Designing an antibody Fv against a PASTA domain-containing protein

The target is a PASTA domain-containing protein from Bacillota: MISVLGFELKKAVDMLEKCGFTVNCVEYSSRKGVKGNEKRVIRQSFINEDQSRIELVYSLFKTDVDYKAD

The starting binder is: VH: EVQLVESGGGLVQPGGSLRLSCEASEIPISRQVLNWVRQAPGKGLEWVSIILGKNFTLYADSVKGRFTISRDNSKNTMYLQMNSLRAEDTAVYYCARQGLKPVIAFWGQGTLVTVSS VL: QSVLTQPPSVSAAPGQKVTISCSGSSSELGFAEFSWYQQLPGTAPKLLIYDNDERPSGIPDRFSGSKSGTSATLGITGLQTGDEADYYCGTDVGPFEGTVFGGGTKLTVL

Structure prediction before any mutation:
């Protein structure tokens, strides 16, 4: 399987569309306490039996700059 | 109950060619994510190739330039064209299909390829 | 380039419990979803666990899976002689890599 888990959402969509898939994107709604700028794919599945349509679930992540990790 | 049936295995000399077939039943394969996975005698599983989407293909480094995956939708059959065969290509070759999740879910029974002089 | 490391063999008596580890070497596996395959002697592999901990229909609940970081674990309770098989973990690492399989673990039921 081609995996885009953990990828930035726009890049993931571009890669999958170049392979000929139709891509649907859904935000994960259960986030707690932290809002980031970066959308990253956390789940990937086919919507239909002919495997022409992919759903990507993404969440918002802070970048390394946002966290000021030391 | 989808079935995958491999055929075309056999004995071939090094440097030779062989084409494997995988016929699918009950589901059109035109957009299905389909894999070849091989297993050398007494060894583990090794991914070989994938075809997906509108015939996007990938290959393991060990077979790039020698093997070609394809499909013929009118025959509902996937192929693996194997050229420049080597002794290390000796294995049972499985065709396999992904389900709705990105995981290899359905396996054929395999076809044996033996590369030997 | 990612490698999944499994012990070459494990063994236990009927009725006992075993675990089989699958250790990933790449930090990219933090997002990965692991699968497990059972291969009975002389047969094709069969999907046993997907999405780290989900069982396909027909797989009994004495088979379980889990993930911690970049590593996965298969658990088997109530061992039966029919569980004697090779077990493989697998995962997809990225968009230009296929499935990576672990080296396999032979389970012996003594």
């Amino acid at each position: 399987m081609i995996s885009v888990l953990g990828f930035e959402l726009k890049k993931a969509v571009d890669m999958l569309e170049k392979c000929g898939f139709t891509v649907n994107c859904v935000e994960y709604s259960s986030r707690k306490g932290v809002k980031g700028n970066e959308k990253r794919v956390i789940r990937q599945s086919f919507i239909n039996e002919d495997q022409s349509r992919i759903e990507l679930v993404y969440s918002l992540f802070k970048t390394d700059v946002d966290y000021k990790a030391d | 109950e989808v079935q995958l049936v491999e055929s075309g295995g056999g004995l071939v000399q090094p440097g030779g060619s062989l084409r494997l077939s995988c016929e699918a039943s009950e589901i059109p394969i035109s957009r299905q994510v389909l894999n070849w996975v091989r297993q050398a005698p007494g060894k583990g599983l090794e991914w070989v190739s994938i075809i997906l989407g509108k015939n996007f293909t990938l290959y393991a480094d060990s077979v790039k330039g020698r093997f070609t995956i394809s499909r013929d939708n009118s025959k509902n059959t996937m192929y693996l064209q194997m050229n420049s065969l080597r002794a290390e290509d000796t294995a049972v070759y499985y065709c396999a299909r992904q389900g709705l999740k990105p995981v290899i879910a359905f396996w054929g029974q395999g076809t044996l390829v033996t590369v030997s002089s | 380039q990612s490698v999944l490391t499994q012990p070459p063999s494990v063994s236990a008596a009927p009725g006992q419990k075993v675990t089989i580890s699958c250790s990933g070497s790449s930090s990219e596996l933090g997002f990965a979803e692991f699968s497990w395959y059972q291969q009975l002697p002389g047969t094709a592999p069969k999907l046993l666990i997907y999405d780290n901990d989900e069982r396909p229909s027909g797989i009994p609940d004495r088979f379980s899976g889990s993930k911690s970081g970049t590593s996965a674990t298969l658990g088997i309770t109530g061992l039966q002689t029919g569980d004697e098989a090779d077990y493989y973990c697998g995962t997809d690492v990225g968009p230009f890599e296929g499935t990576v399989f672990g080296g396999g673990t032979k389970l012996t039921v003594l």

Every structure here, and every verdict on binding, comes from computation rather than measurement. Numbering is sequential along each chain; H: and L: mark the binder's heavy and light chains, and unprefixed residues are the target's.

Problem: Is this binder improved by H:Arg31Leu?

Solution: It appears not; predicted binding worsens. In CDR-H1, arginine hydrogen-bonds to the Gly20 backbone and rests against Ser52. Leucine touches Asp50 instead, and its side chain cannot donate a hydrogen bond, which probably explains the loss. The starting design remains the incumbent, the best so far.

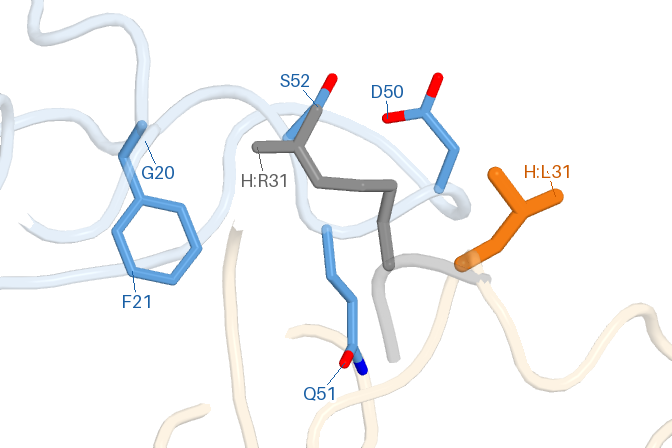
H:Arg31Leu near Gly20, Asp50 and Ser52, with the old side chain gray, the new orange and target residues blue. These views use one predicted model apiece and draw its polar contacts as dashes; some don't hold up in repeat predictions, and the text doesn't count them.

Problem: Would H:Ile50Leu, L:Pro95Phe and L:Phe96Gly make binding worse or better?

Solution: Far worse, by prediction. In the incumbent, H:Ile50 meets Met1, L:Pro95 lies against Phe7 and Met15, and L:Phe96 grazes Met15. The variant cannot be placed reliably on the target. Removing proline and adding glycine may loosen CDR-L3, but no swap can be singled out.

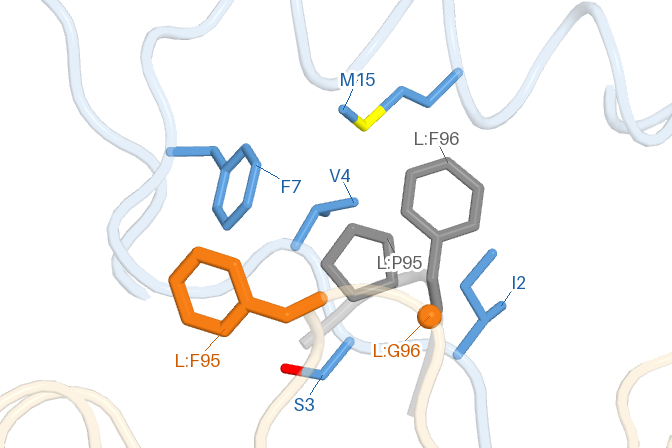
L:Pro95Phe and L:Phe96Gly near Phe7 and Met15, overlaid on the earlier pose.

Problem: What is the call on H:Val33Thr with L:Glu33Leu: keep, cut, or indifferent?

Solution: Keep; predicted binding improves, making this the incumbent. Threonine retains valine's Phe46 contact and backbone hydrogen bond to Gln51, and its hydroxyl also bonds to Gln51. In CDR-L1, leucine offers Leu5 a nonpolar partner in place of a charged one and reaches Arg43. Either swap could be responsible.

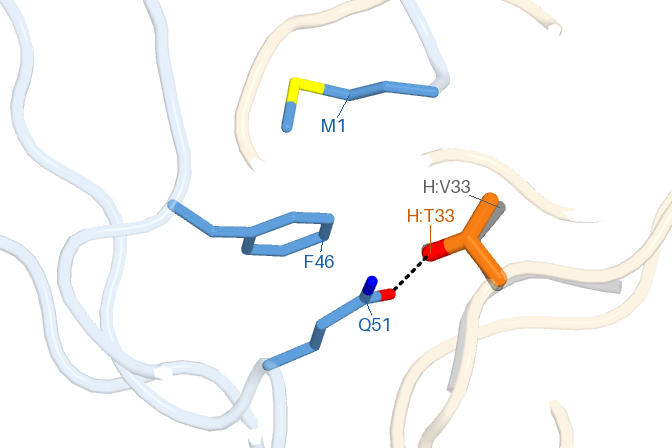
H:Val33Thr beside Met1, Phe46 and Gln51.

Problem: Would H:Thr33Val with H:Gly53Asp be a gain or a loss?

Solution: A large predicted loss, with no trustworthy bound arrangement. Valine removes the hydroxyl that bonds to Gln51. In CDR-H2, aspartate puts bulk and charge where glycine skims Cys19 and Phe21, plausibly a poor match for that nonpolar surface.

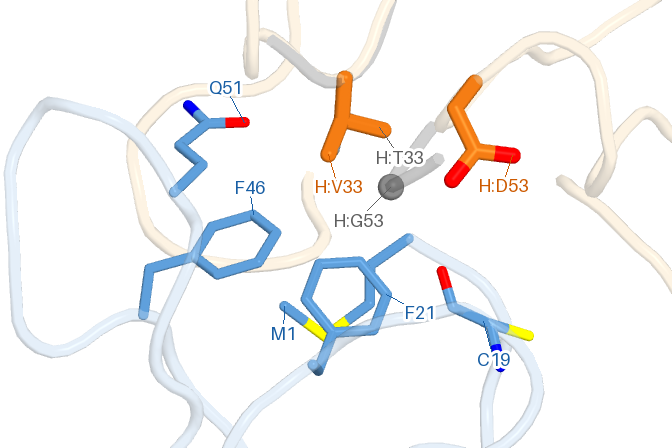
H:Thr33Val and H:Gly53Asp near Cys19, Phe21 and Gln51, overlaid on the earlier pose.

Problem: Should we expect H:Thr33Ile, L:Phe31Trp and L:Asp92Glu to leave binding intact, or change it?

Solution: Expect a change, much for the worse. Isoleucine touches Phe46 and Gln51 but loses threonine's hydrogen bonds, and neighboring H:Arg31 trades Gly20 for a salt bridge with Glu49. Tryptophan exchanges Phe61 for Arg40, while glutamate reaches Met1. Disturbed hydrogen bonding along CDR-H1 is one possible cause.

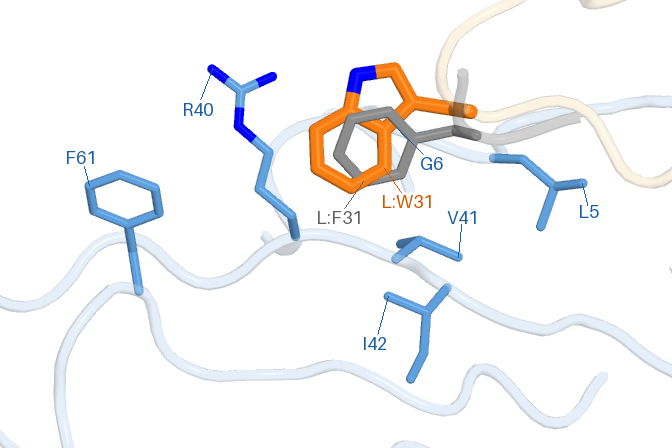
L:Phe31Trp among Leu5, Gly6, Arg40 and Phe61.

Problem: Does H:Phe56Asp improve this binder?

Solution: Apparently not; modelled binding weakens. Phenylalanine lies against Cys19, which aspartate hardly reaches, and the backbone hydrogen bond between H:Lys54 and Cys19 disappears. A large nonpolar ring seems to seat CDR-H2 better than a short acid does.

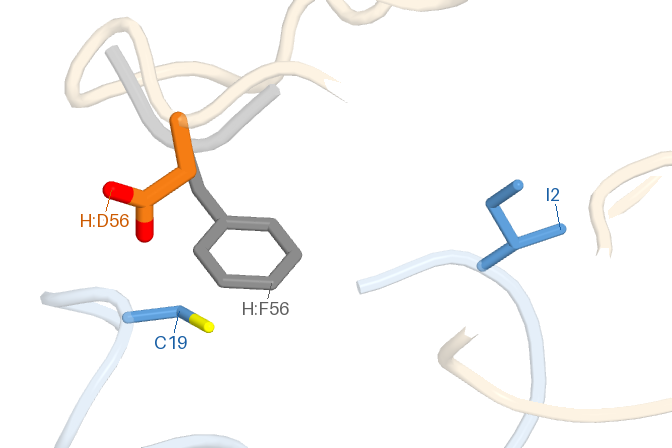
H:Phe56Asp beside Ile2 and Cys19.

Problem: Would H:Phe56Tyr, L:Gly94Ser and L:Phe96Tyr make binding worse or better?

Solution: Better, by prediction, and all three swaps join the incumbent. The tyrosines preserve the ring contacts, H:Tyr56 with Cys19 and L:Tyr96 with Met15. Serine forms a backbone-to-backbone hydrogen bond with Ser3, which glycine only brushes. It may steady CDR-L3, though the credit cannot be divided.

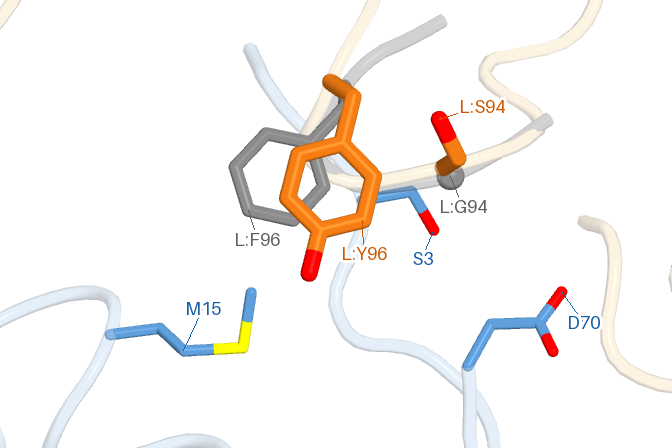
L:Gly94Ser and L:Phe96Tyr near Ser3 and Met15.

Problem: Keep, cut, or indifferent on L:Glu28Trp with L:Phe31Tyr?

Solution: Cut; computed binding worsens. Tryptophan reaches Leu5, whereas glutamate has no lasting contact. Tyrosine holds Leu5 and Gly6 but leaves Phe61 for Arg40. Extra nonpolar contact evidently guarantees nothing, and the contacts do not reveal which swap hurts.

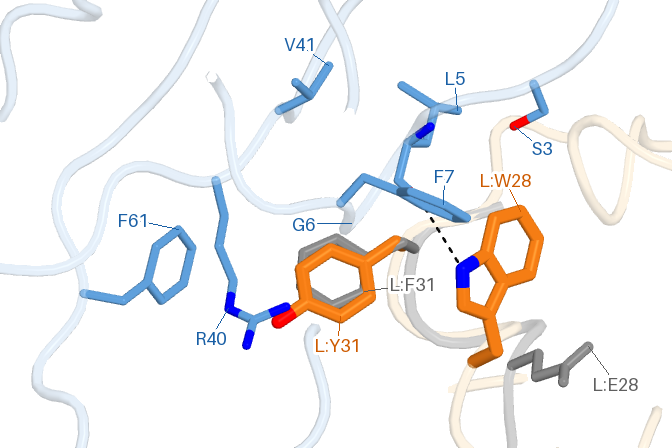
L:Glu28Trp and L:Phe31Tyr near Leu5, Arg40 and Phe61.

Problem: Would L:Phe31Tyr, L:Asp51Glu and L:Tyr96Phe be a gain or a loss?

Solution: Neither; predicted binding is about level, and the incumbent stays. L:Tyr31 again leaves Phe61, now touching Tyr67 and hydrogen-bonding to Arg40. L:Glu51 remains peripheral, and L:Phe96 keeps Met15. Tyrosine thus seems tolerable at L:31, casting some suspicion on the previous variant's tryptophan.

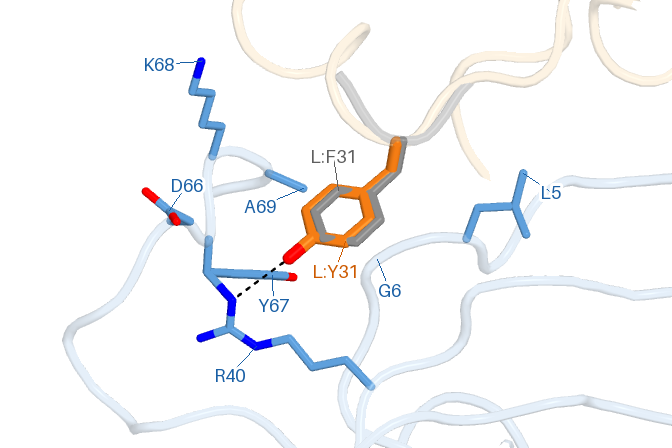
L:Phe31Tyr among Leu5, Gly6, Arg40 and Tyr67.

Problem: Should we expect L:Asn52Arg with L:Tyr96Leu to preserve binding, or change it?

Solution: Expect a change for the worse. Neither residue at L:52 engages the target steadily. Leucine loses tyrosine's Met15 contact, and the nearby bond between L:Ser94 and Ser3 goes too. An aromatic ring may suit methionine better here, though the arginine could also contribute.

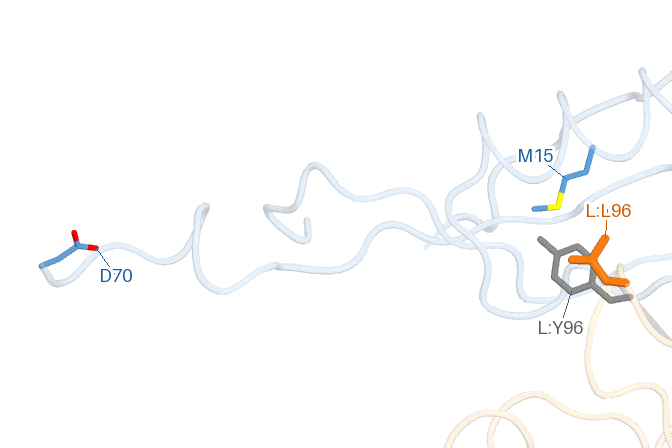
L:Tyr96Leu near Met15 and Asp70.

Problem: Is this binder improved by H:Leu52Ile with H:Leu100Arg?

Solution: It appears not; predicted binding hardly moves, and neither swap is kept. Isoleucine adds Met1 and Cys19 to leucine's Ile2 and Phe21 contacts. In CDR-H3, arginine gives up packing against Phe46 but keeps the backbone hydrogen bond to it. Gains and losses may cancel.

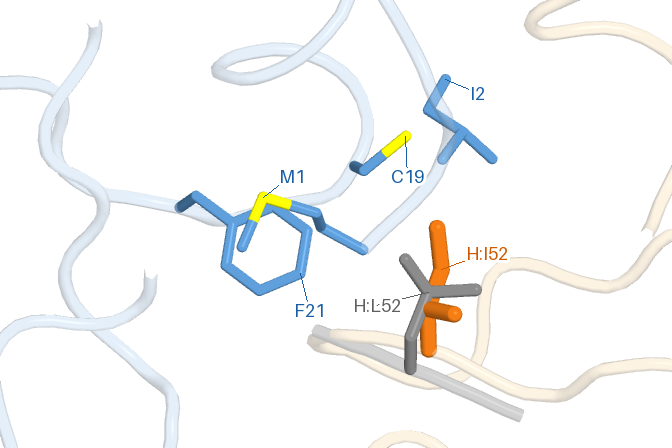
H:Leu52Ile among Met1, Ile2, Cys19 and Phe21.

Problem: Would H:Val103Gly make binding worse or better?

Solution: Better, in the model, and this variant becomes the incumbent. Neither valine nor glycine makes steady target contact, so the effect is probably indirect, perhaps letting CDR-H3 settle differently. H:Leu100 gains Asn48 and L:Asp92 hydrogen-bonds to the Met1 backbone, while H:Pro102 releases Met1 and Gln44.

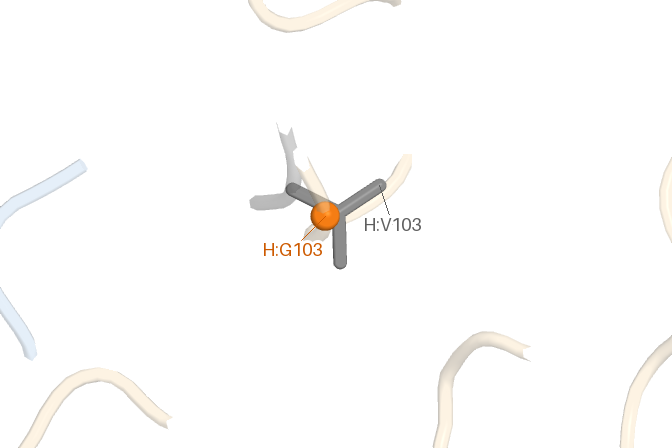
H:Val103Gly, with no target residue close enough to draw.

Problem: What is the call on H:Gly53Asp, H:Tyr56Phe and L:Ser94Thr: keep, cut, or indifferent?

Solution: Cut; predicted binding falls sharply. Aspartate presses against Phe21 and Ser52, phenylalanine keeps Cys19, and threonine loses the backbone bond to Ser3. H:Arg31 also releases Gly20. Both variants carrying H:Asp53 fare badly, suggesting that an acid fits poorly beside Phe21, though neither isolates it.

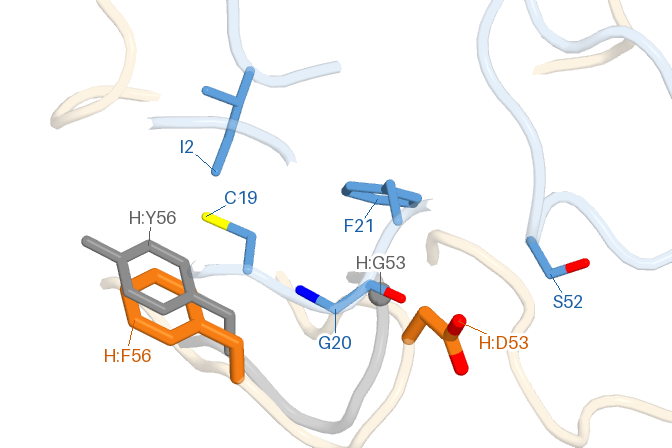
H:Gly53Asp and H:Tyr56Phe near Cys19, Phe21 and Ser52.

Problem: Would H:Leu52Ile, H:Leu100Thr and L:Phe31His be a gain or a loss?

Solution: A predicted loss. Isoleucine trades Ile2 for Met1, threonine keeps Phe46 but trades Asn48 for Glu49, and histidine loses Phe61 without finding a new partner. Smaller, more polar side chains at H:100 and L:31 may cover these nonpolar patches less well.

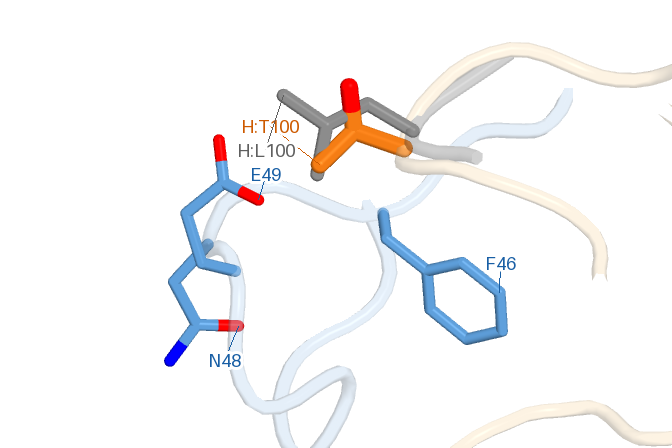
H:Leu100Thr beside Phe46, Asn48 and Glu49.

Problem: Should we expect H:Thr33Val, H:Tyr56Glu and L:Asp92Leu to leave binding intact, or change it?

Solution: Expect a severe decline, with no dependable placement on the target. The swaps remove a hydroxyl near Gln51, the ring against Cys19 and the carboxylate bonded to the Met1 backbone. The acid at H:56 echoes H:Phe56Asp, but any of them may contribute.

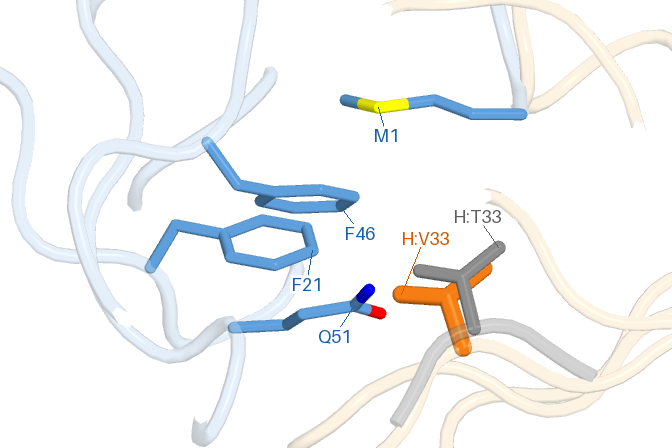
H:Thr33Val near Met1, Phe46 and Gln51, overlaid on the earlier pose.

The best design overall carries H:Val33Thr, H:Phe56Tyr, H:Val103Gly, L:Glu33Leu, L:Gly94Ser and L:Phe96Tyr. It is predicted to bind far better than the start, with a confidently modelled interface: VH: EVQLVESGGGLVQPGGSLRLSCEASEIPISRQTLNWVRQAPGKGLEWVSIILGKNYTLYADSVKGRFTISRDNSKNTMYLQMNSLRAEDTAVYYCARQGLKPGIAFWGQGTLVTVSS VL: QSVLTQPPSVSAAPGQKVTISCSGSSSELGFALFSWYQQLPGTAPKLLIYDNDERPSGIPDRFSGSKSGTSATLGITGLQTGDEADYYCGTDVSPYEGTVFGGGTKLTVL

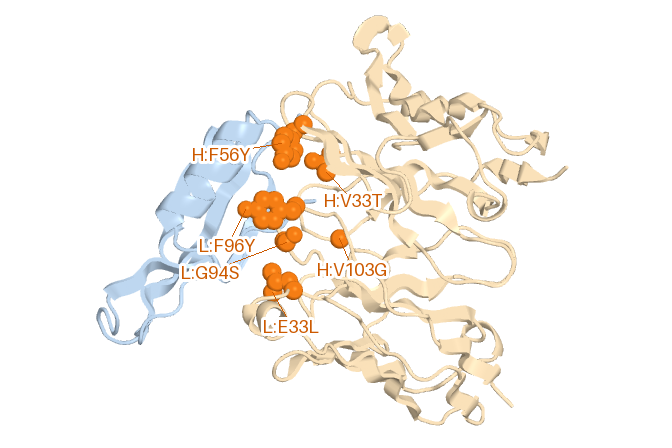
The final complex, target pale blue and binder pale orange, with side chains that differ from the start as orange spheres.

What does this target want? The predictions favor hydrogen bonds to its loops: H:Arg31 to Gly20, H:Gln32 and the H:Thr33 backbone to Gln51, and L:Asp92 to Met1. They favor nonpolar cover alongside: H:Leu52 on Ile2 and Phe21, H:Leu100 on Phe46, L:Phe31 and L:Leu33 on Leu5, L:Pro95 on Phe7, and aromatic rings at H:56 and L:96 against Cys19 and Met15. Glycine is preferred at H:103, away from direct contact.

They disfavor leucine at H:31 and aspartate at H:56. Less certainly, because those swaps come in groups, they also disfavor aspartate at H:53, purely nonpolar side chains at H:33 and losing the ring at L:96.